# Shaping a minibinder for Actinomyces CobW

The target is cobalamin biosynthesis protein CobW from an unclassified Actinomyces, possibly a single domain of it: MEHLRPHDTLLLPGLEHPLAQVLLSLRHDATAALARVHPATTQAWGGPQVHGAWTLDLSSSLPFHPGRLRELVADLAGQGVCARGCFWLPSRPGRVCVWELAGGALTVGDAGTWNDVPLREGQEPGEPRCHLVVTGLGNPGVRDRVRWAFERILLRQDELALAMSWIGADDGLGDWFGDR

The starting binder has 93 residues: GVHVATLEDAGLTVALDPDDGVAMISSSDLPYPVFFNYRANRFFRPYEDDDNADKIRLRFVEDDDTIRLIITFDNGDEYTAELDADGDLTLYR

This is the structural model for those sequences.
């Protein structure tokens, strides 16, 4: 079993592979591990920044605004980063929406209901959230843009009145989740 | 699916998704709709810490084929959103 500690691991692959390729190799094994872990329970791995590597742990209890999410999807995906997590939309508030990004490929999908999310110690059942863990190498402009996009996409409290307008209506994201 | 009912005299609309165990309640007495996870008996986190959640109480009752969400406002007004086995949502005082 491979042990991945940031200061031990990042020193070994630094010359042959960019961090994105190292993350993609770990993604093959980590995809199998993440398939066993519900995306709504993803946590920041907690490793320190080493050789320009960085991690964003982006979270909010507010949902994503559906229109802004579609508009800013490229900014939230960034370039050359890996990401995994979940989000929710006021148009489908009971559904766990998945965000997974590796190798430049974004996967968005539906991972069931918040009530079926496995509980971690100290967590309450059925708590929707937007929570993305994003890892990248260098380029603080990309990191800053991803953070900015996350914050910009979040529904503001003064926009909660809009939530009823999405019930029973097209939220503009049907092509991401399949036919509803 | 999502079921929606409105009681226009009360300015009350309820959307209920029995598959996900979620309700959304819109009322003329609230500044914005609230989301409730009735399986967990909890408002969504942003509303649970919100003064708005203190203006409304929700109680979930389920028997056999019928789901009832009892909605009580601070002024004592009480409403029931009832989803029957045929999938009909009725909202009544």
């Amino acid at each position: 079993m491979e042990h991945l500690r940031p200061h031990d691991t990042l020193l070994l692959p630094g010359l042959e592979h960019p961090l994105a390729q190292v993350l993609l190799s770990l993604r093959h094994d980590a995809t199998a591990a993440l398939a066993r872990v519900h995306p709504a329970t993803t946590q920041a791995w907690g490793g320190p920044q080493v050789h320009g590597a960085w991690t964003l742990d982006l979270s909010s209890s507010l949902p994503f605004h559906p229109g802004r999410l579609r508009e800013l999807v490229a900014d939230l995906a960034g370039q050359g980063v890996c990401a995994r997590g979940c989000f929710w939309l006021p148009s489908r508030p009971g559904r766990v929406c998945v965000w997974e990004l590796a190798g430049g490929a974004l996967t968005v999908g539906d991972a069931g209901t918040w009530n079926d999310v496995p509980l971690r110690e100290g967590q309450e059942p059925g708590e929707p959230r937007c929570h993305l863990v994003v890892t990248g190498l260098g380029n603080p402009g990309v990191r800053d843009r991803v953070r900015w996009a996350f914050e910009r996409i979040l529904l503001r409290q003064d926009e909660l009145a809009l939530a009823m307008s999405w019930i029973g209506a097209d939220d503009g994201l049907g092509d991401w989740f399949g036919d509803r | 699916g999502v079921h929606v009912a409105t009681l226009e005299d009360a300015g009350l609309t309820v959307a209920l998704d029995p598959d996900d165990g979620v309700a959304m309640i819109s009322s003329s007495d609230l500044p914005y709709p609230v989301f409730f996870n009735y399986r967990a008996n909890r408002f969504f986190r942003p509303y649970e810490d919100d003064d708005n959640a203190d203006k409304i109480r929700l109680r979930f009752v389920e028997d056999d084929d019928t789901i009832r969400l009892i909605i009580t406002f601070d002024n004592g007004d009480e409403y029931t959103a009832e989803l029957d086995a045929d999938g009909d949502l009725t909202l009544y005082r």

The site includes a largely nonpolar stretch of target (L160, A161, A163, M164, I167) and a patch formed by W88, P90, P93 and P128. Polar target residues S61, R95, N115, E124 and E127 also take part. The binder meets these with a sheet and its connecting loops.

All structures and effects here come from a structural model and, though likely, have not been checked by experiment. Each design is compared with the reference, the best design up to that point. Substitutions always refer to the binder.

## The polar rim and strand 3

What does R45→K do in a binder loop? Predicted affinity rises, and this design becomes the reference. Like the arginine, the lysine rests against target S61 and forms a salt bridge with E127, while binder R42 loses its own bridge to E127. Position 45 keeps its charge and its partners, so the contacts do not explain the gain.

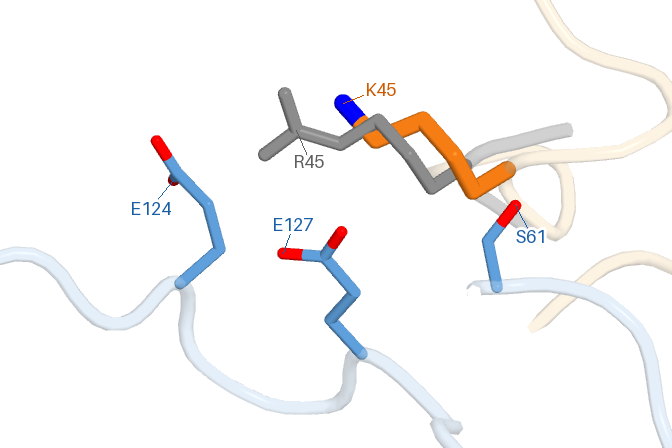
R45→K beside target S61, E124 and E127, with the old side chain gray, the new one orange and target residues blue. Only one of the repeated predictions is pictured each time, with dashes for its possible hydrogen bonds; the description keeps to bonds found in a majority of the models.

How does M24→V, on strand 3, compare? It is predicted to boost binding and is carried forward. Valine keeps methionine's contacts with target M164 and I167. Around it, binder V2 reaches I167 and G168, and T13 meets M164. Binder S26 and P33 leave M164, and D20 loses a backbone hydrogen bond to N115. A short, branched side chain suits a strand and may let this end of the sheet settle against the target.

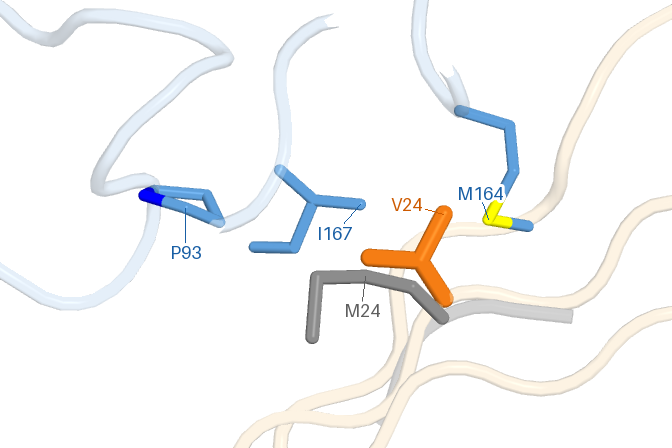
M24→V with target P93, M164 and I167.

## The loops at positions 20 and 46

What follows from D20→Y? Computed binding goes down, so aspartate stays. D20 lies against target G94 and T113 and forms a salt bridge with R95. Tyrosine touches all of these plus G112, hydrogen-bonds to D110 and restores the backbone bond to N115. However, the salt bridge is gone, and binder V2 comes away from I167 and G168. The broader contact apparently cannot make up for these losses.

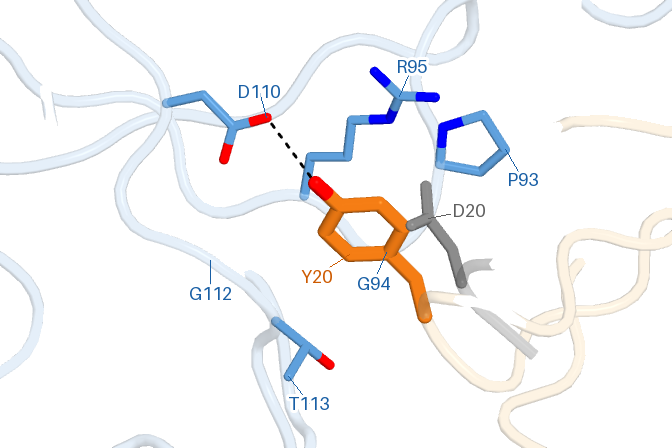
D20→Y with target P93, G94, R95, D110, G112 and T113.

And P46→S? Predicted affinity is about the same, and the reference stands. Proline sits against target L62 and L160, whereas serine sits against S61 and L62. This loop position seems able to trade a nonpolar ring for a small polar group.

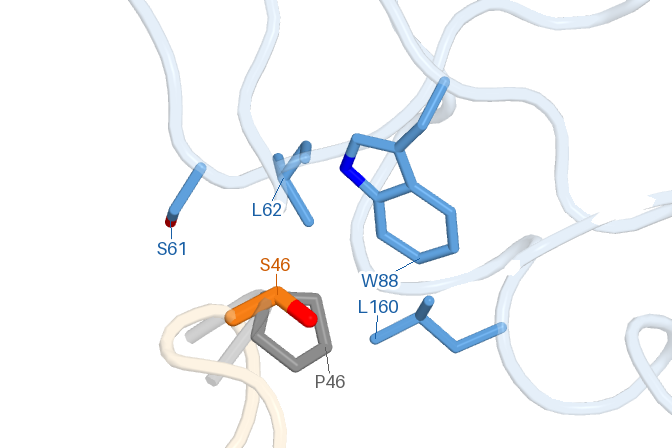
P46→S with target S61, L62, W88 and L160.

Where does D20→N leave the binder? Predicted affinity falls, and the substitution is dropped. Asparagine is nearly the shape of aspartate but carries no charge. It still touches target G94 and gains the backbone bond to N115, but it loses T113 and offers R95 only a hydrogen bond. Binder V2 also leaves G168. Together with the tyrosine result, this suggests that the negative charge facing R95 matters.

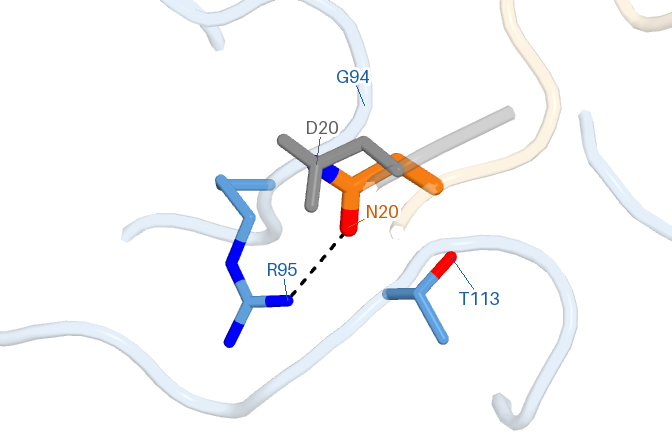
D20→N with target G94, R95 and T113.

## The face of the sheet

What happens with V24→L on strand 3? It is predicted to diminish binding, so valine remains. Leucine keeps target M164 and I167 and adds A163, so no lost contact accounts for the decline. Both leucine and methionine fare worse than valine, which suggests that the position prefers a compact side chain branched close to the backbone.

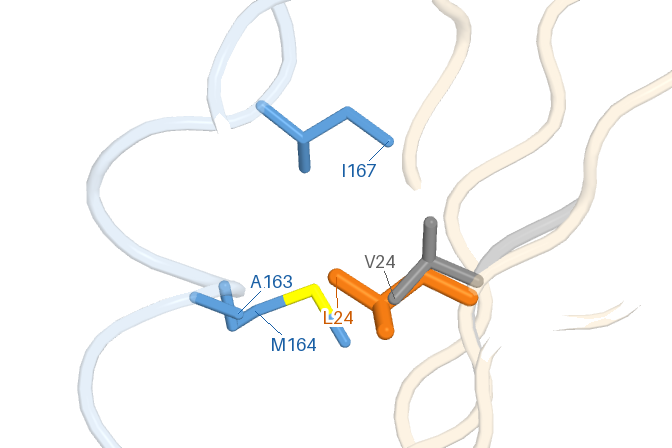
V24→L with target A163, M164 and I167.

What is the effect of A15→Y on strand 2? Computed binding holds roughly steady, and alanine is kept. Alanine touches target I167, while tyrosine covers M164 as well. Binder S26 and P33 regain M164 and F35 reaches I167, but V2 and T13 lose their contacts there. The ring appears to redistribute the packing without improving it.

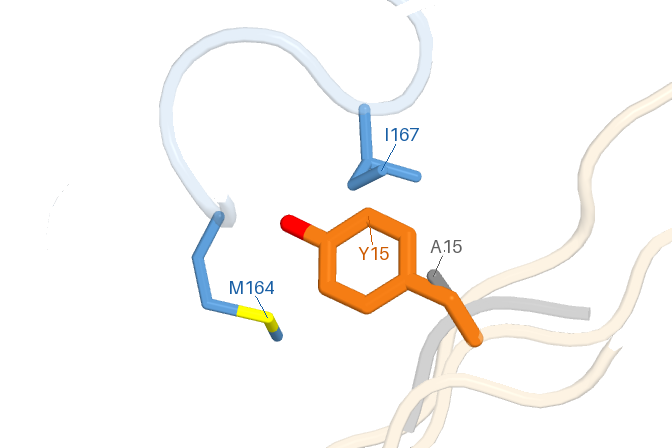
A15→Y with target M164 and I167.

How does the binder respond to F35→R on strand 4? Predicted affinity falls sharply, and the design is set aside. The phenylalanine nestles among target W88, P90, P93 and A163. With arginine, the model can no longer place the binder reliably, so its new contacts are unknown. A likely cause is the cost of putting a charge into a nonpolar patch well suited to an aromatic ring.

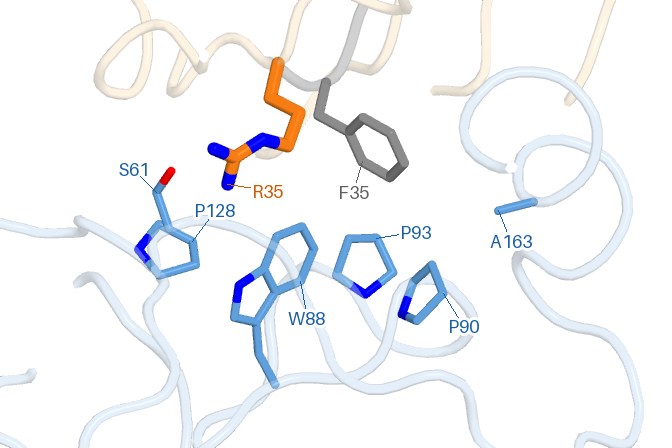
F35→R with target S61, W88, P90, P93, P128 and A163.

## Strand 5 and the contact loops

What comes of F43→L/Y47→E, on strand 5 and the following loop? Computed binding goes down steeply, and neither substitution is kept. Position 43 has no consistent target contact as either residue. Y47 has none in this comparison, while glutamate touches target Q157, and binder S26 regains M164. These contacts do not explain the drop. Leucine might disturb the binder's own packing, or the new charge might be poorly placed, but the pair cannot be separated.

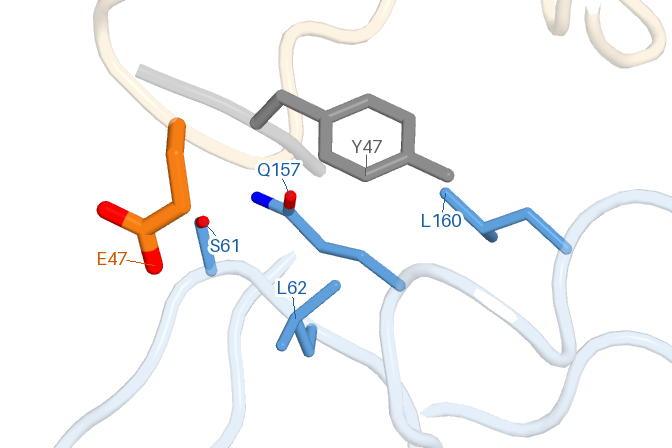
Y47→E with target S61, L62, Q157 and L160.

What about D20→L/R39→L, both in loops? The pair is predicted to diminish binding greatly, leaving the reference in place. Beforehand, D20 bridges to target R95 and touches G94 and T113, while R39 only grazes N115. Afterward, no dependable bound arrangement emerges. Losing the charge at 20 fits the earlier results there, though R39→L may also contribute.

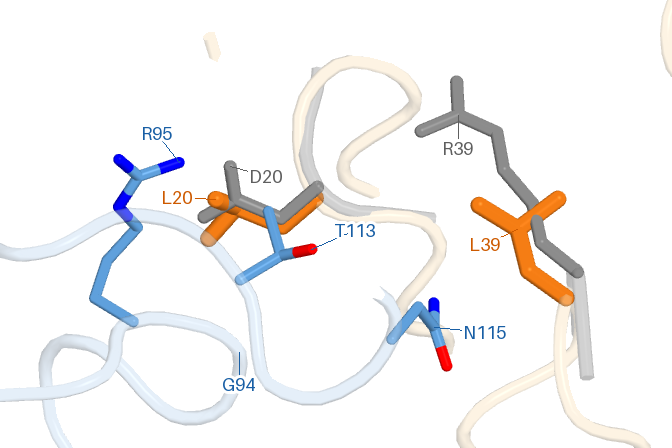
D20→L/R39→L with target G94, R95, T113 and N115.

## Strands 1 and 2

What does V4→R/T13→E bring to these strands? Predicted affinity rises, making this design the new reference. V4 has no lasting target contact, but arginine hydrogen-bonds to the backbone of target M164 and I167. Glutamate lies against M164, as threonine did. Binder V24 gains A163, and A15 loses I167. Arginine's length and hydrogen-bond donors suit exposed backbone carbonyls, and E13 might help position it. Because the substitutions arrive together, neither can be credited alone.

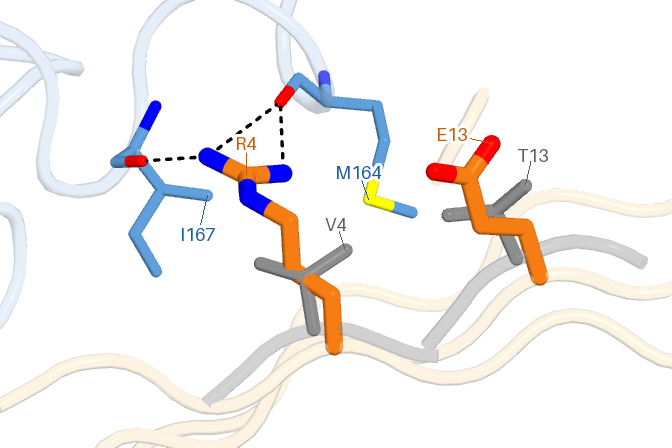
V4→R/T13→E with target M164 and I167.

## The 44–47 loop and strands 6 and 2

How does F44→I fare? Computed binding is essentially unchanged, so phenylalanine stays. Its ring touches target W88, P93 and P128, and isoleucine keeps all but P93. Binder P46 meanwhile gains backbone hydrogen bonds with S61 and L62. A smaller nonpolar side chain seems adequate here, perhaps helped by that adjustment of the loop.

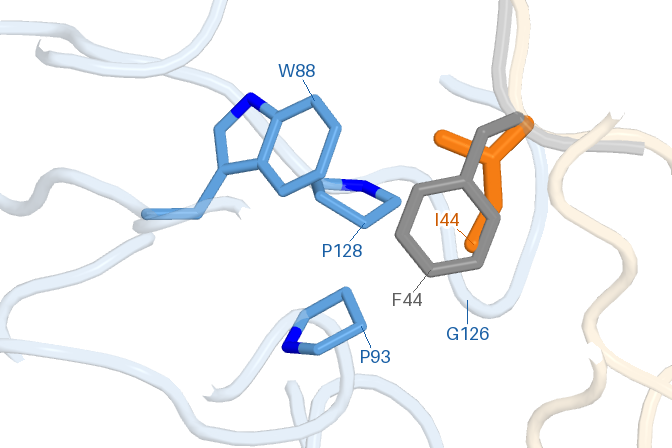
F44→I with target W88, P93, G126 and P128.

What does Y47→L do? Predicted affinity stays about level, and the reference is retained. Tyrosine touches target L160 in this reference, whereas leucine finds no regular partner. That contact therefore seems dispensable, and loss of the ring alone is an unlikely explanation for the F43→L/Y47→E result.

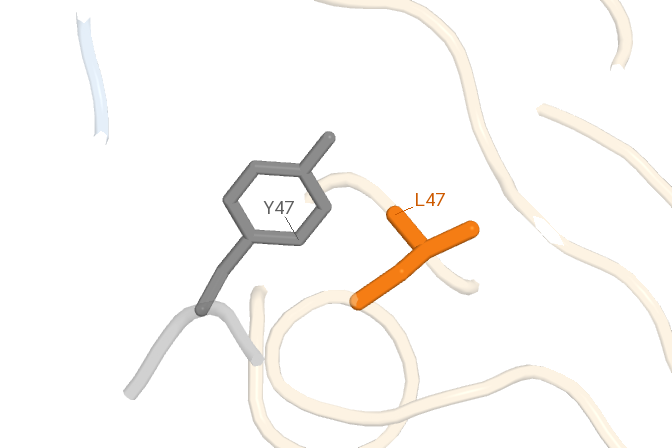
Y47→L, with the old binder laid onto the new pose and no target residue near enough to draw.

What is the result of L58→A on strand 6? It is predicted to leave binding much as it is, and is not adopted. Neither residue keeps contact with the target. Elsewhere, binder F35 gains L160 and P46 gains a backbone hydrogen bond to S61, while F44 loses P93 and P46 loses L62. These indirect shifts may offset one another.

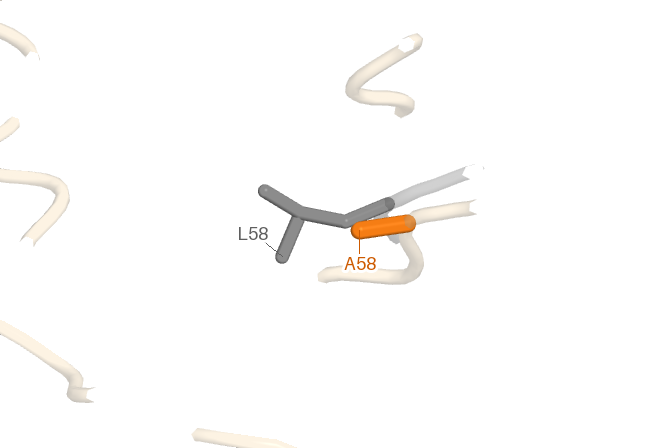
L58→A, with no target residue near enough to draw.

And V14→F on strand 2? Computed binding shows no clear change, so valine is kept. Both side chains merely brush target M164. The added bulk presumably points away from the interface, where it offers the target little.

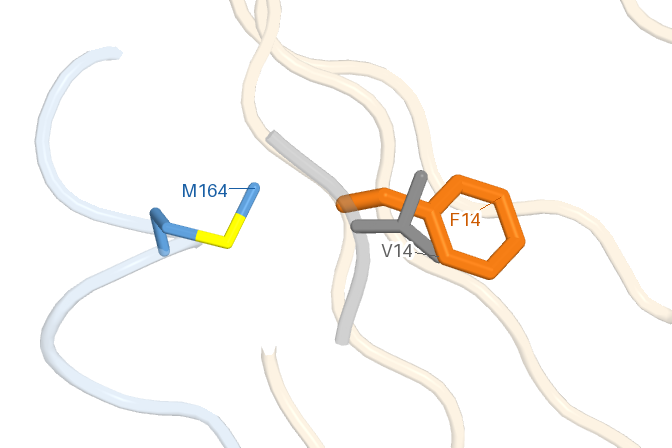
V14→F with target M164.

## The whole interface

The best design carries V4→R/T13→E/M24→V/R45→K. Its predicted affinity is far above that of the starting binder, and its interface is modelled with confidence.

Its sequence is: GVHRATLEDAGLEVALDPDDGVAVISSSDLPYPVFFNYRANRFFKPYEDDDNADKIRLRFVEDDDTIRLIITFDNGDEYTAELDADGDLTLYR

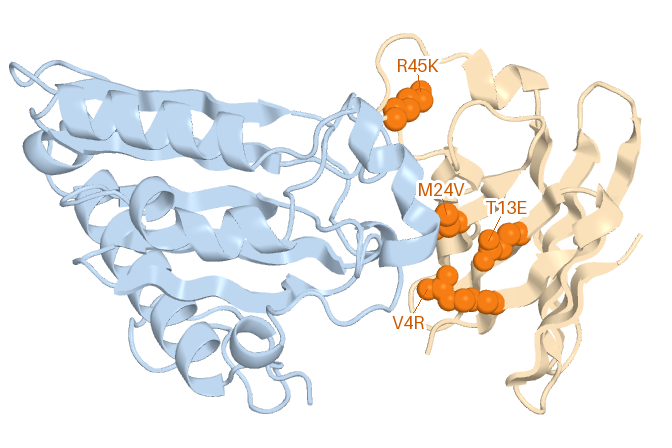
The final complex, with the target pale blue, the binder pale orange and side chains that differ from the start shown as orange spheres.

The predictions favor a nonpolar center with well-placed charges around it. Binder F35 supplies an aromatic ring to target W88, P90, P93 and A163. Beside it, position 44 accepts phenylalanine or isoleucine against W88 and P128. Position 24 does best as a compact valine against A163, M164 and I167.

At the edges, the predictions favor a negative D20 facing target R95, and the R4/E13 pair, with R4 reaching the backbone of M164 and I167. Lysine is preferred to arginine at 45, although in the final complex its contact is a backbone hydrogen bond to S61. Binder N37 hydrogen-bonds to N115 and R42 pairs with E124, but neither is tested by substitution.

The changes to avoid are arginine at 35, longer side chains at 24, removal of the charge at 20, and the pairs F43→L/Y47→E and D20→L/R39→L. Positions 14, 15, 46, 47 and 58 tolerate the single substitutions tried, without predicted benefit. Touching more of this target does not by itself raise computed binding, as Y20 and L24 show.